Reshaping a nanobody interface with ribosomal protein bS16

The target was small ribosomal subunit protein bS16 from Heliobacterium modesticaldum: MATRIRLKRLGMKKAPFYRVVVADSRSPRDGRFIEEIGYYNPTKEPAILQIDEEKAIKWLSSGAQPSDTVKALLNKAGILDKMAEKKAQA

The starting binder was a 118-residue nanobody: QVKLEESGGGLVQAGGSLRLSCAASGSISSILNMGWFRQAPGKEREFVADIFIGDGETYYADSVKGRFTIYRDNYKNTVYLQMNSLKPEDTAVYYCNAGDLSTMLRYWGQGTQVTVSS

The predicted pose of the binder on its target:
């Protein structure tokens, strides 16, 4: 079964807040997820992007597929560069 | 460096429909998402809807789900908000906004008034 990394909006309040979550590709977008690995909070200026590096690398290394939006966020957070560094050291 | 221009506001009777448009220009290549907030007199600005440019995923405030639809054109520099089944509580100034991933800043339009009469 494929796993995905996608955004999930925190579902109430008058402001958007997005969680970065790992879920089974067959799970509904608003449904259950396996693990939260970070968040994107555009209500602050500048916006806040936090990604748990260890969790993100774990799931990406195991084949989890980020959405195009999550891939852009992971790149902004430097996670993709970190993975490239770890592979080059191996 | 991103400019947003809203249009499509106006006066409409309860139960009616309007479509808002927001055209983005300038340095738009790093825009992550575009969306709408609204602000009624005496109230805080509140989230309405959002669309992420890369994957097209959409998100809505609970108060507008099922009535409003956000979407973009084929060229991805104009975003629309189709507002159906309008209620007097939807009366507000509607602001287009865009989040830029390179700067992590949000850009805002000037706003367009929507007035829903009973």
């Amino acid at each position: 079964m494929a796993t995905r990394i996608r955004l999930k909006r925190l579902g109430m309040k008058k402001a958007p807040f997005y969680r970065v979550v790992v879920a089974d590709s067959r799970s509904p977008r608003d449904g259950r997820f396996i693990e939260e690995i970070g968040y994107y909070n555009p209500t602050k200026e500048p916006a806040i992007l936090q990604i748990d590096e260890e969790k993100a690398i774990k799931w990406l290394s195991s084949g989890a597929q980020p959405s195009d939006t999550v891939k852009a966020l992971l790149n902004k957070a430097g996670i993709l560069d970190k993975m490239a560094e770890k592979k080059a050291q191996a | 460096q991103v400019k947003l221009e809203e249009s499509g506001g106006g006066l409409v009777q309860a139960g009616g429909s309007l479509r808002l448009s927001c055209a983005a220009s300038g340095s738009i290549s790093s825009i992550l998402n575009m969306g709408w907030f609204r602000q009624a007199p005496g109230k805080e600005r509140e989230f309405v809807a959002d669309i992420f440019i890369g994957d097209g995923e959409t998100y809505y405030a609970d108060s507008v789900k099922g009535r409003f639809t956000i979407y973009r054109d084929n060229y991805k520099n104009t975003v629309y908000l189709q507002m159906n089944s309008l209620k007097p509580e939807d009366t507000a100034v509607y602001y287009c906004n865009a989040g830029d991933l390179s700067t992590m800043l949000r850009y805002w339009g000037q706003g367009t008034q929507v007035t829903v009469s009973s």

The site spanned a strand surface (Leu7, Arg9, Tyr18, Tyr40), a helix (Asp68 to Lys76) and loops around Pro16 and Pro46 of the target. The nanobody's CDR2 covered much of the strand surface, CDR3 lay between the helix and the Pro46 loop, and framework Phe37 and Phe47 rested on target Pro16. Both chains are numbered sequentially, without an antibody scheme. All structures and outcomes here came from computational prediction, and none was measured.

The first variant, N33S+Y59R+M104V, ranked far worse than the starting design. Binder Asn33 had only grazed target Tyr40, but Tyr59 had packed against target Arg9, Tyr18 and Arg29, and Met104 against Ala47 and Lys76. No reliable pose emerged, though placing an arginine between two target arginines may have been unfavorable.

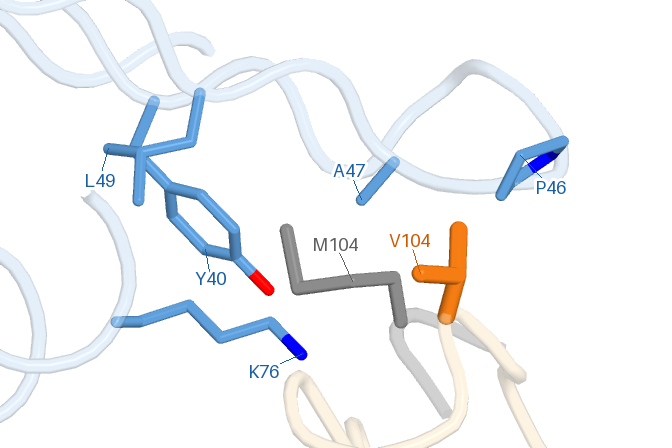
M104V laid onto the earlier pose near target Ala47 and Lys76, with the old side chain gray, the new one orange and target residues blue. Dashes in these pictures mark polar contacts in a single prediction; only those that persist from model to model count as bonds in the text.

With L32Y alone, predicted affinity fell sharply. Leu32 in CDR1 had packed against target Tyr40, and the variant could not be placed with confidence. The larger, hydroxyl-bearing ring probably did not fit there.

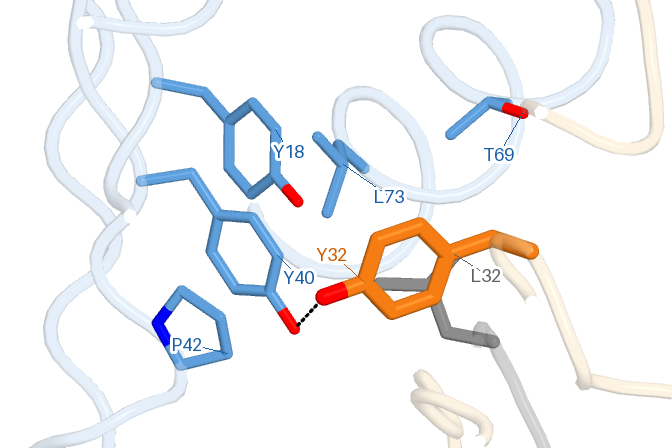
L32Y near target Tyr40 and Leu73.

F52M+Y59W+R106K greatly underperformed in silico. Binder Phe52 had lain against target Leu7, Tyr18 and Thr69, whereas Arg106 scarcely reached Pro42 and Glu45. Changing both Phe52 and Tyr59 may have spoiled the fit of CDR2, but no dependable pose was available to show it.

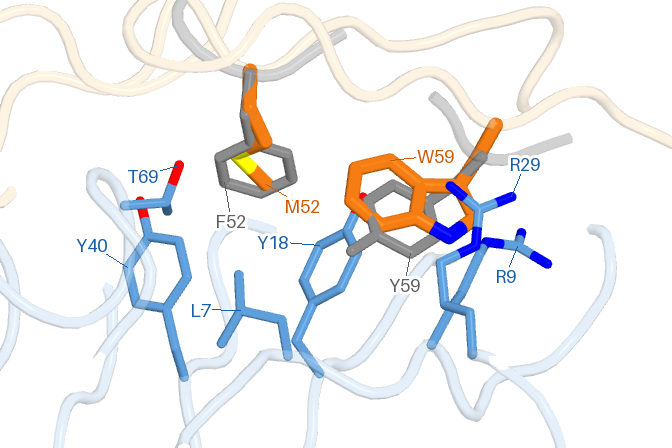
Y59W and F52M among target Leu7, Arg9, Tyr18 and Arg29.

T58N+L101S+R106N also ranked far worse, with an uncertain pose. Binder Thr58 had bonded to target Arg29 through its backbone, and Leu101 had covered Ala72 and Lys76 on the target helix. Serine offers little of leucine's greasy surface, which was one possible cause.

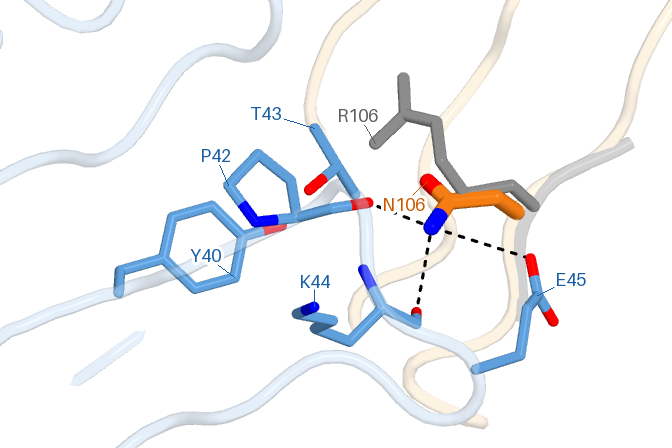
R106N beside target Pro42, Lys44 and Glu45.

N33Q+G54Y+L101Q was expected to be a much weaker binder. It made Leu101 polar, lengthened Asn33 and put a large ring where Gly54 had brushed target Asp68 and Thr69. Without a trustworthy pose, lost packing could not be told apart from crowding.

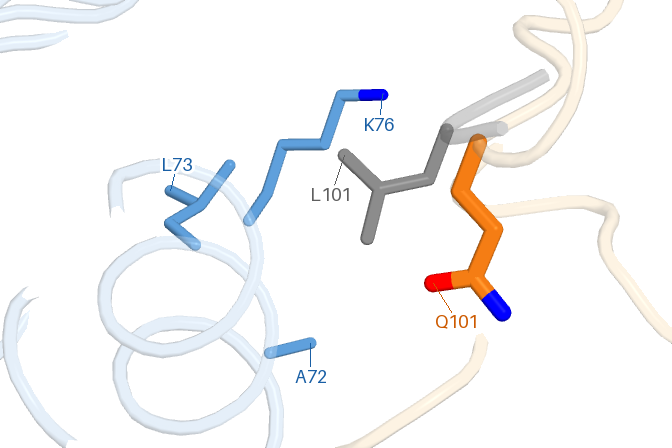
L101Q laid onto the earlier pose beside target Ala72, Leu73 and Lys76.

T58S+Y59N+L105R left the ranking about level, and the starting design was kept. Binder Asn59 still packed against target Arg9 and Tyr18 and added a hydrogen bond to Tyr18, so a ring was not essential there. However, Ser58 lost the backbone bond to target Arg29, and Arg105 touched Glu45 but no longer Pro46. Gains and losses may have cancelled.

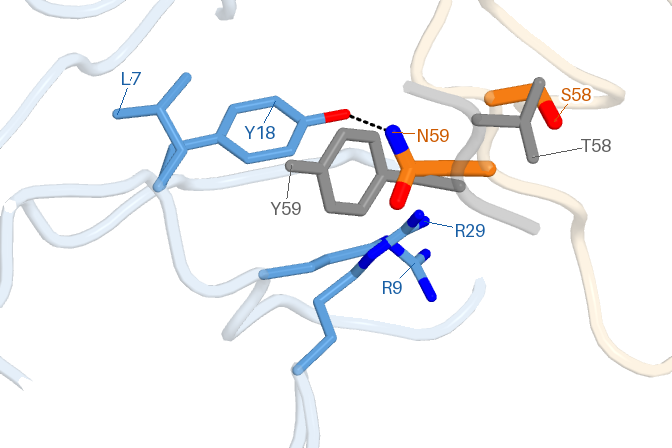
Y59N and T58S near target Arg9, Tyr18 and Arg29.

G54L+Y59I+L101F ranked far worse and gave no credible pose. It added bulk at two binder positions facing the target helix and removed the polar group of Tyr59. Simply offering more hydrophobic side chains was evidently not enough.

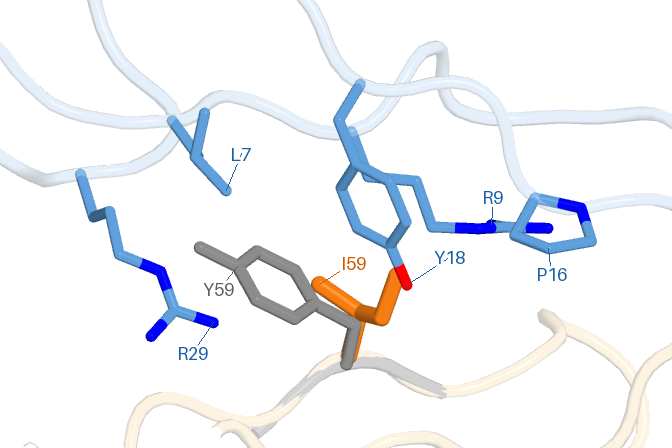
Y59I laid onto the earlier pose near target Arg9, Tyr18 and Arg29.

The modelled interface deteriorated badly with F52E+E57Q+R106Y. Glutamate brought charge to the largely nonpolar patch under binder Phe52, while glutamine removed the charge behind the salt bridge from Glu57 to target Arg29. Either could have mattered, but the pose was unresolved.

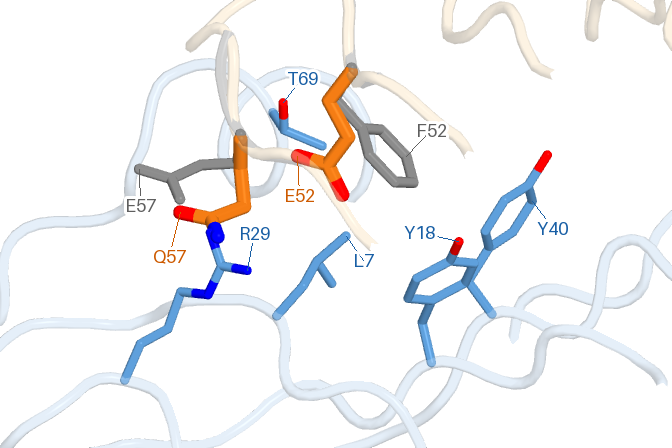
F52E and E57Q laid onto the earlier pose near target Leu7, Tyr18 and Arg29.

G54A+S102D+R106N outperformed the starting design in silico and became the best design so far. Binder Ala54 packed against target Asp68, and Asp102 retained the backbone bond to Lys76. Where Arg106 had hardly made contact, Asn106 hydrogen-bonded to Glu45 and to the backbone of Pro42 in the target loop. A short amide seemed well matched to that loop, although its contribution was not isolated and it had not rescued T58N+L101S+R106N.

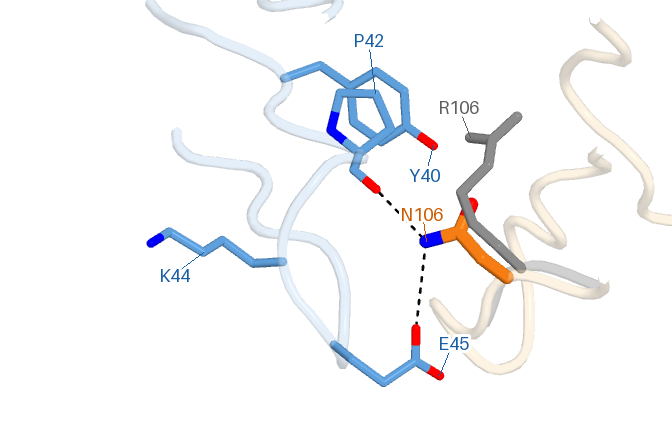
R106N with target Pro42, Lys44 and Glu45.

Predicted affinity rose again when I53V+G56N+D102N was added, and these replacements were carried forward. Binder positions 53 and 56 had no lasting target contact before or after, and Asn102 kept the same backbone bond to target Lys76. The contacts did not explain the gain.

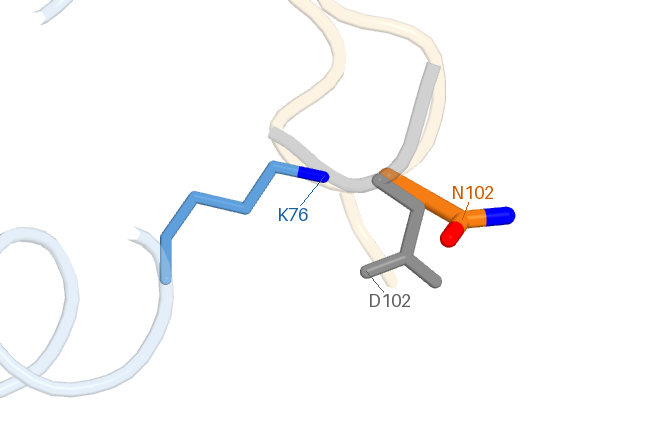
D102N beside target Lys76.

A54Y+D55Y+N106V ranked far below the best design so far. Binder Tyr54 spread over target Asp68, Thr69 and Ala72, but Tyr55 traded the hydrogen bonds of Asp55 to Thr69 for one to Asp68. Val106, with no polar side chain, lost the bonds to the target's Pro42 loop, and Phe47 lost its backbone bond to target Lys14. The extra packing apparently could not repay these losses.

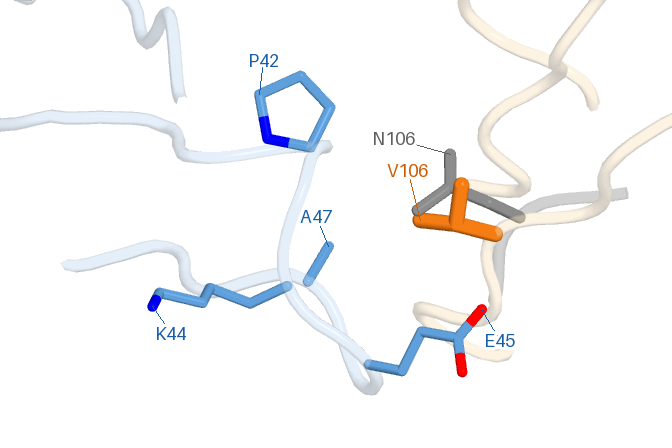
N106V near target Pro42, Lys44, Glu45 and Ala47.

With T58S+M104F+N106S, the modelled interface deteriorated greatly and the pose shifted. Binder Ser58 kept its backbone bond to target Arg29. Phe104 still held target Ala47 and Lys76 but lacked the contact Met104 had by then made with Tyr40, and Ser106 merely skimmed the loop that Asn106 had bonded to. Leu101 also lost its bond to target Lys76, suggesting that CDR3 sat less well overall.

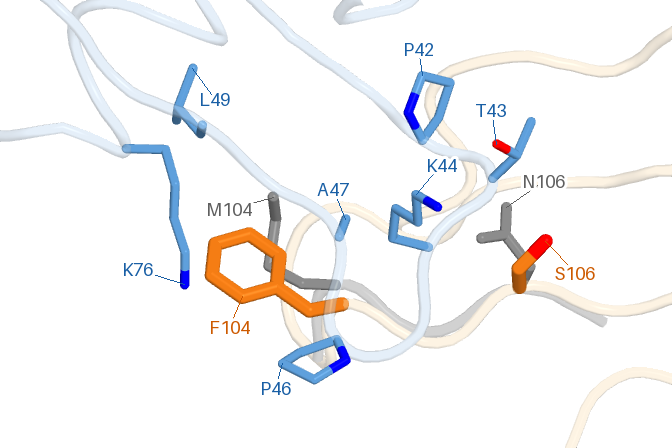
M104F and N106S near target Pro42, Ala47 and Lys76.

D55Y+Y59P+L101I heavily underperformed in silico, leaving no reliable pose. In the best design so far, binder Asp55 had bonded to target Thr69, Tyr59 to the backbone of Leu7, and Leu101 to Lys76. All three sites changed together, and proline may also have distorted the binder's strand.

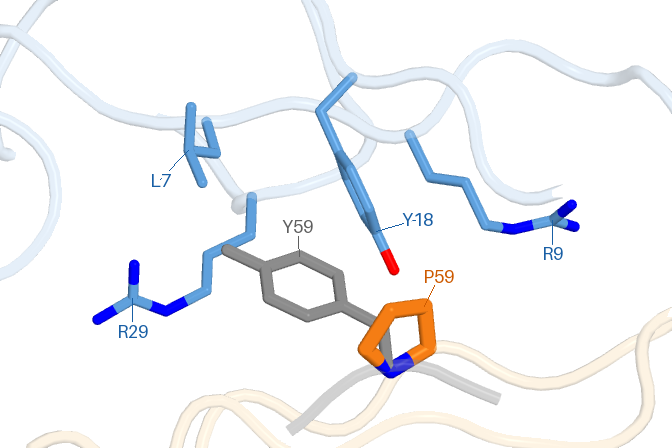
Y59P near target Leu7, Arg9 and Tyr18.

For L32I+D55R+Y59G, predicted affinity dropped steeply. Binder Leu32 had packed on target Tyr40 and Leu73, and isoleucine altered its shape. Arginine reversed the charge at 55, and glycine removed the side chain covering target Arg9 and Tyr18. The pose was too doubtful to apportion the loss.

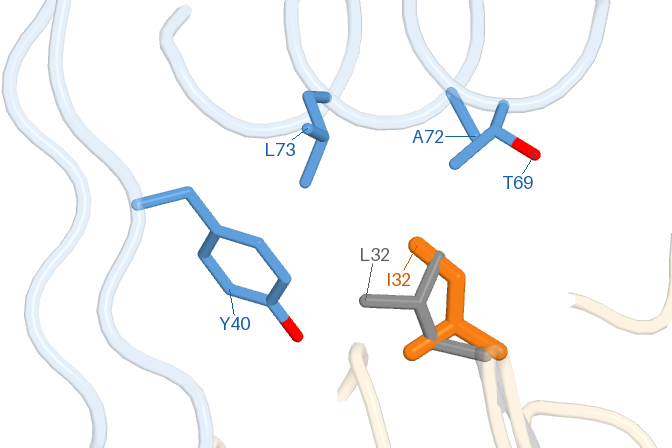
L32I near target Tyr40 and Leu73.

The single replacement G99V improved the modelled interface, giving a new best design so far. Gly99 in CDR3 had made no steady contact, and valine only lightly touched target Tyr40, Pro42 and Ala47. Around it, however, binder Asn33 gained a hydrogen bond to target Tyr40, Phe52 packed against that same ring, and Asn106 bonded to the backbone of Lys44, while Leu105 left Glu45. Valine may have filled a gap or steadied the loop, seating its neighbors better.

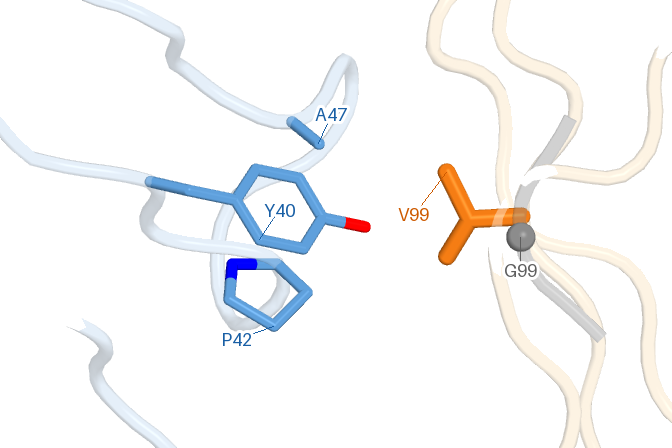
G99V near target Tyr40, Pro42 and Ala47.

D55R alone was expected to be a much weaker binder. Asp55 had hydrogen-bonded to both the side chain and backbone of target Thr69. Arginine gave these up for a salt bridge with target Asp68, and binder Glu57 picked up a bond to Thr69. A short carboxylate probably suited the start of this helix better than a long side chain of either kind tried, even one of complementary charge.

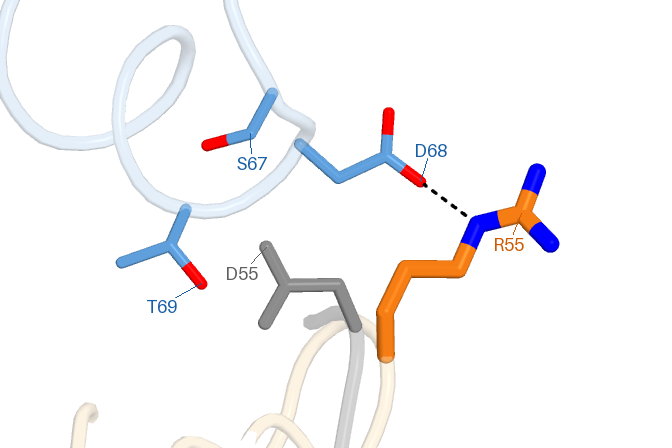
D55R beside target Ser67, Asp68 and Thr69.

The overall best design carried I53V+G54A+G56N+G99V+S102N+R106N, ranked far better than the start and had a confidently predicted interface: QVKLEESGGGLVQAGGSLRLSCAASGSISSILNMGWFRQAPGKEREFVADIFVADNETYYADSVKGRFTIYRDNYKNTVYLQMNSLKPEDTAVYYCNAVDLNTMLNYWGQGTQVTVSS

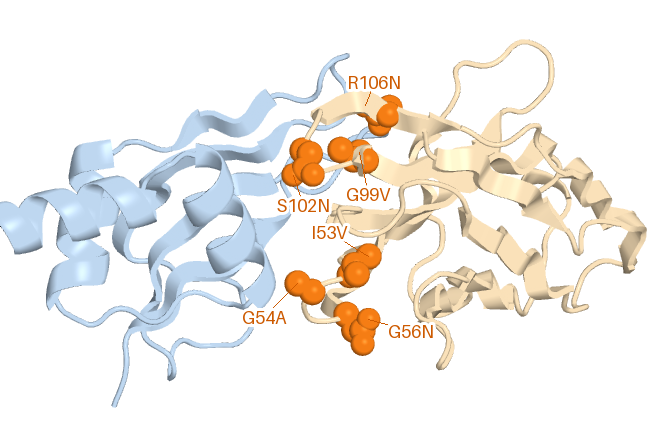
The final complex, with the target pale blue, the binder pale orange and side chains that differ from the start as orange spheres.

Against this target, the predictions favored close nonpolar packing bordered by short polar side chains. Binder Leu32 and Phe52, joined by polar Asn33, surrounded target Tyr40, with a compact valine at 99 nearby. Leu101 and Met104 covered target Lys76, framework phenylalanines covered Pro16, and Tyr59 lay over Arg9 and Tyr18, where asparagine was also tolerated in one combination. For hydrogen bonding, the models preferred aspartate at 55 against target Thr69 and asparagine at 106 against the loop from Pro42 to Glu45. Position 102 bonded through its backbone and accepted several small polar residues.

The clearest replacements to avoid, each tested alone, were tyrosine at 32 and arginine at 55. On the weaker evidence of combined replacements, the predictions also disfavored anything bulkier than alanine at 54 and any departure from Phe52, Leu101 or Met104.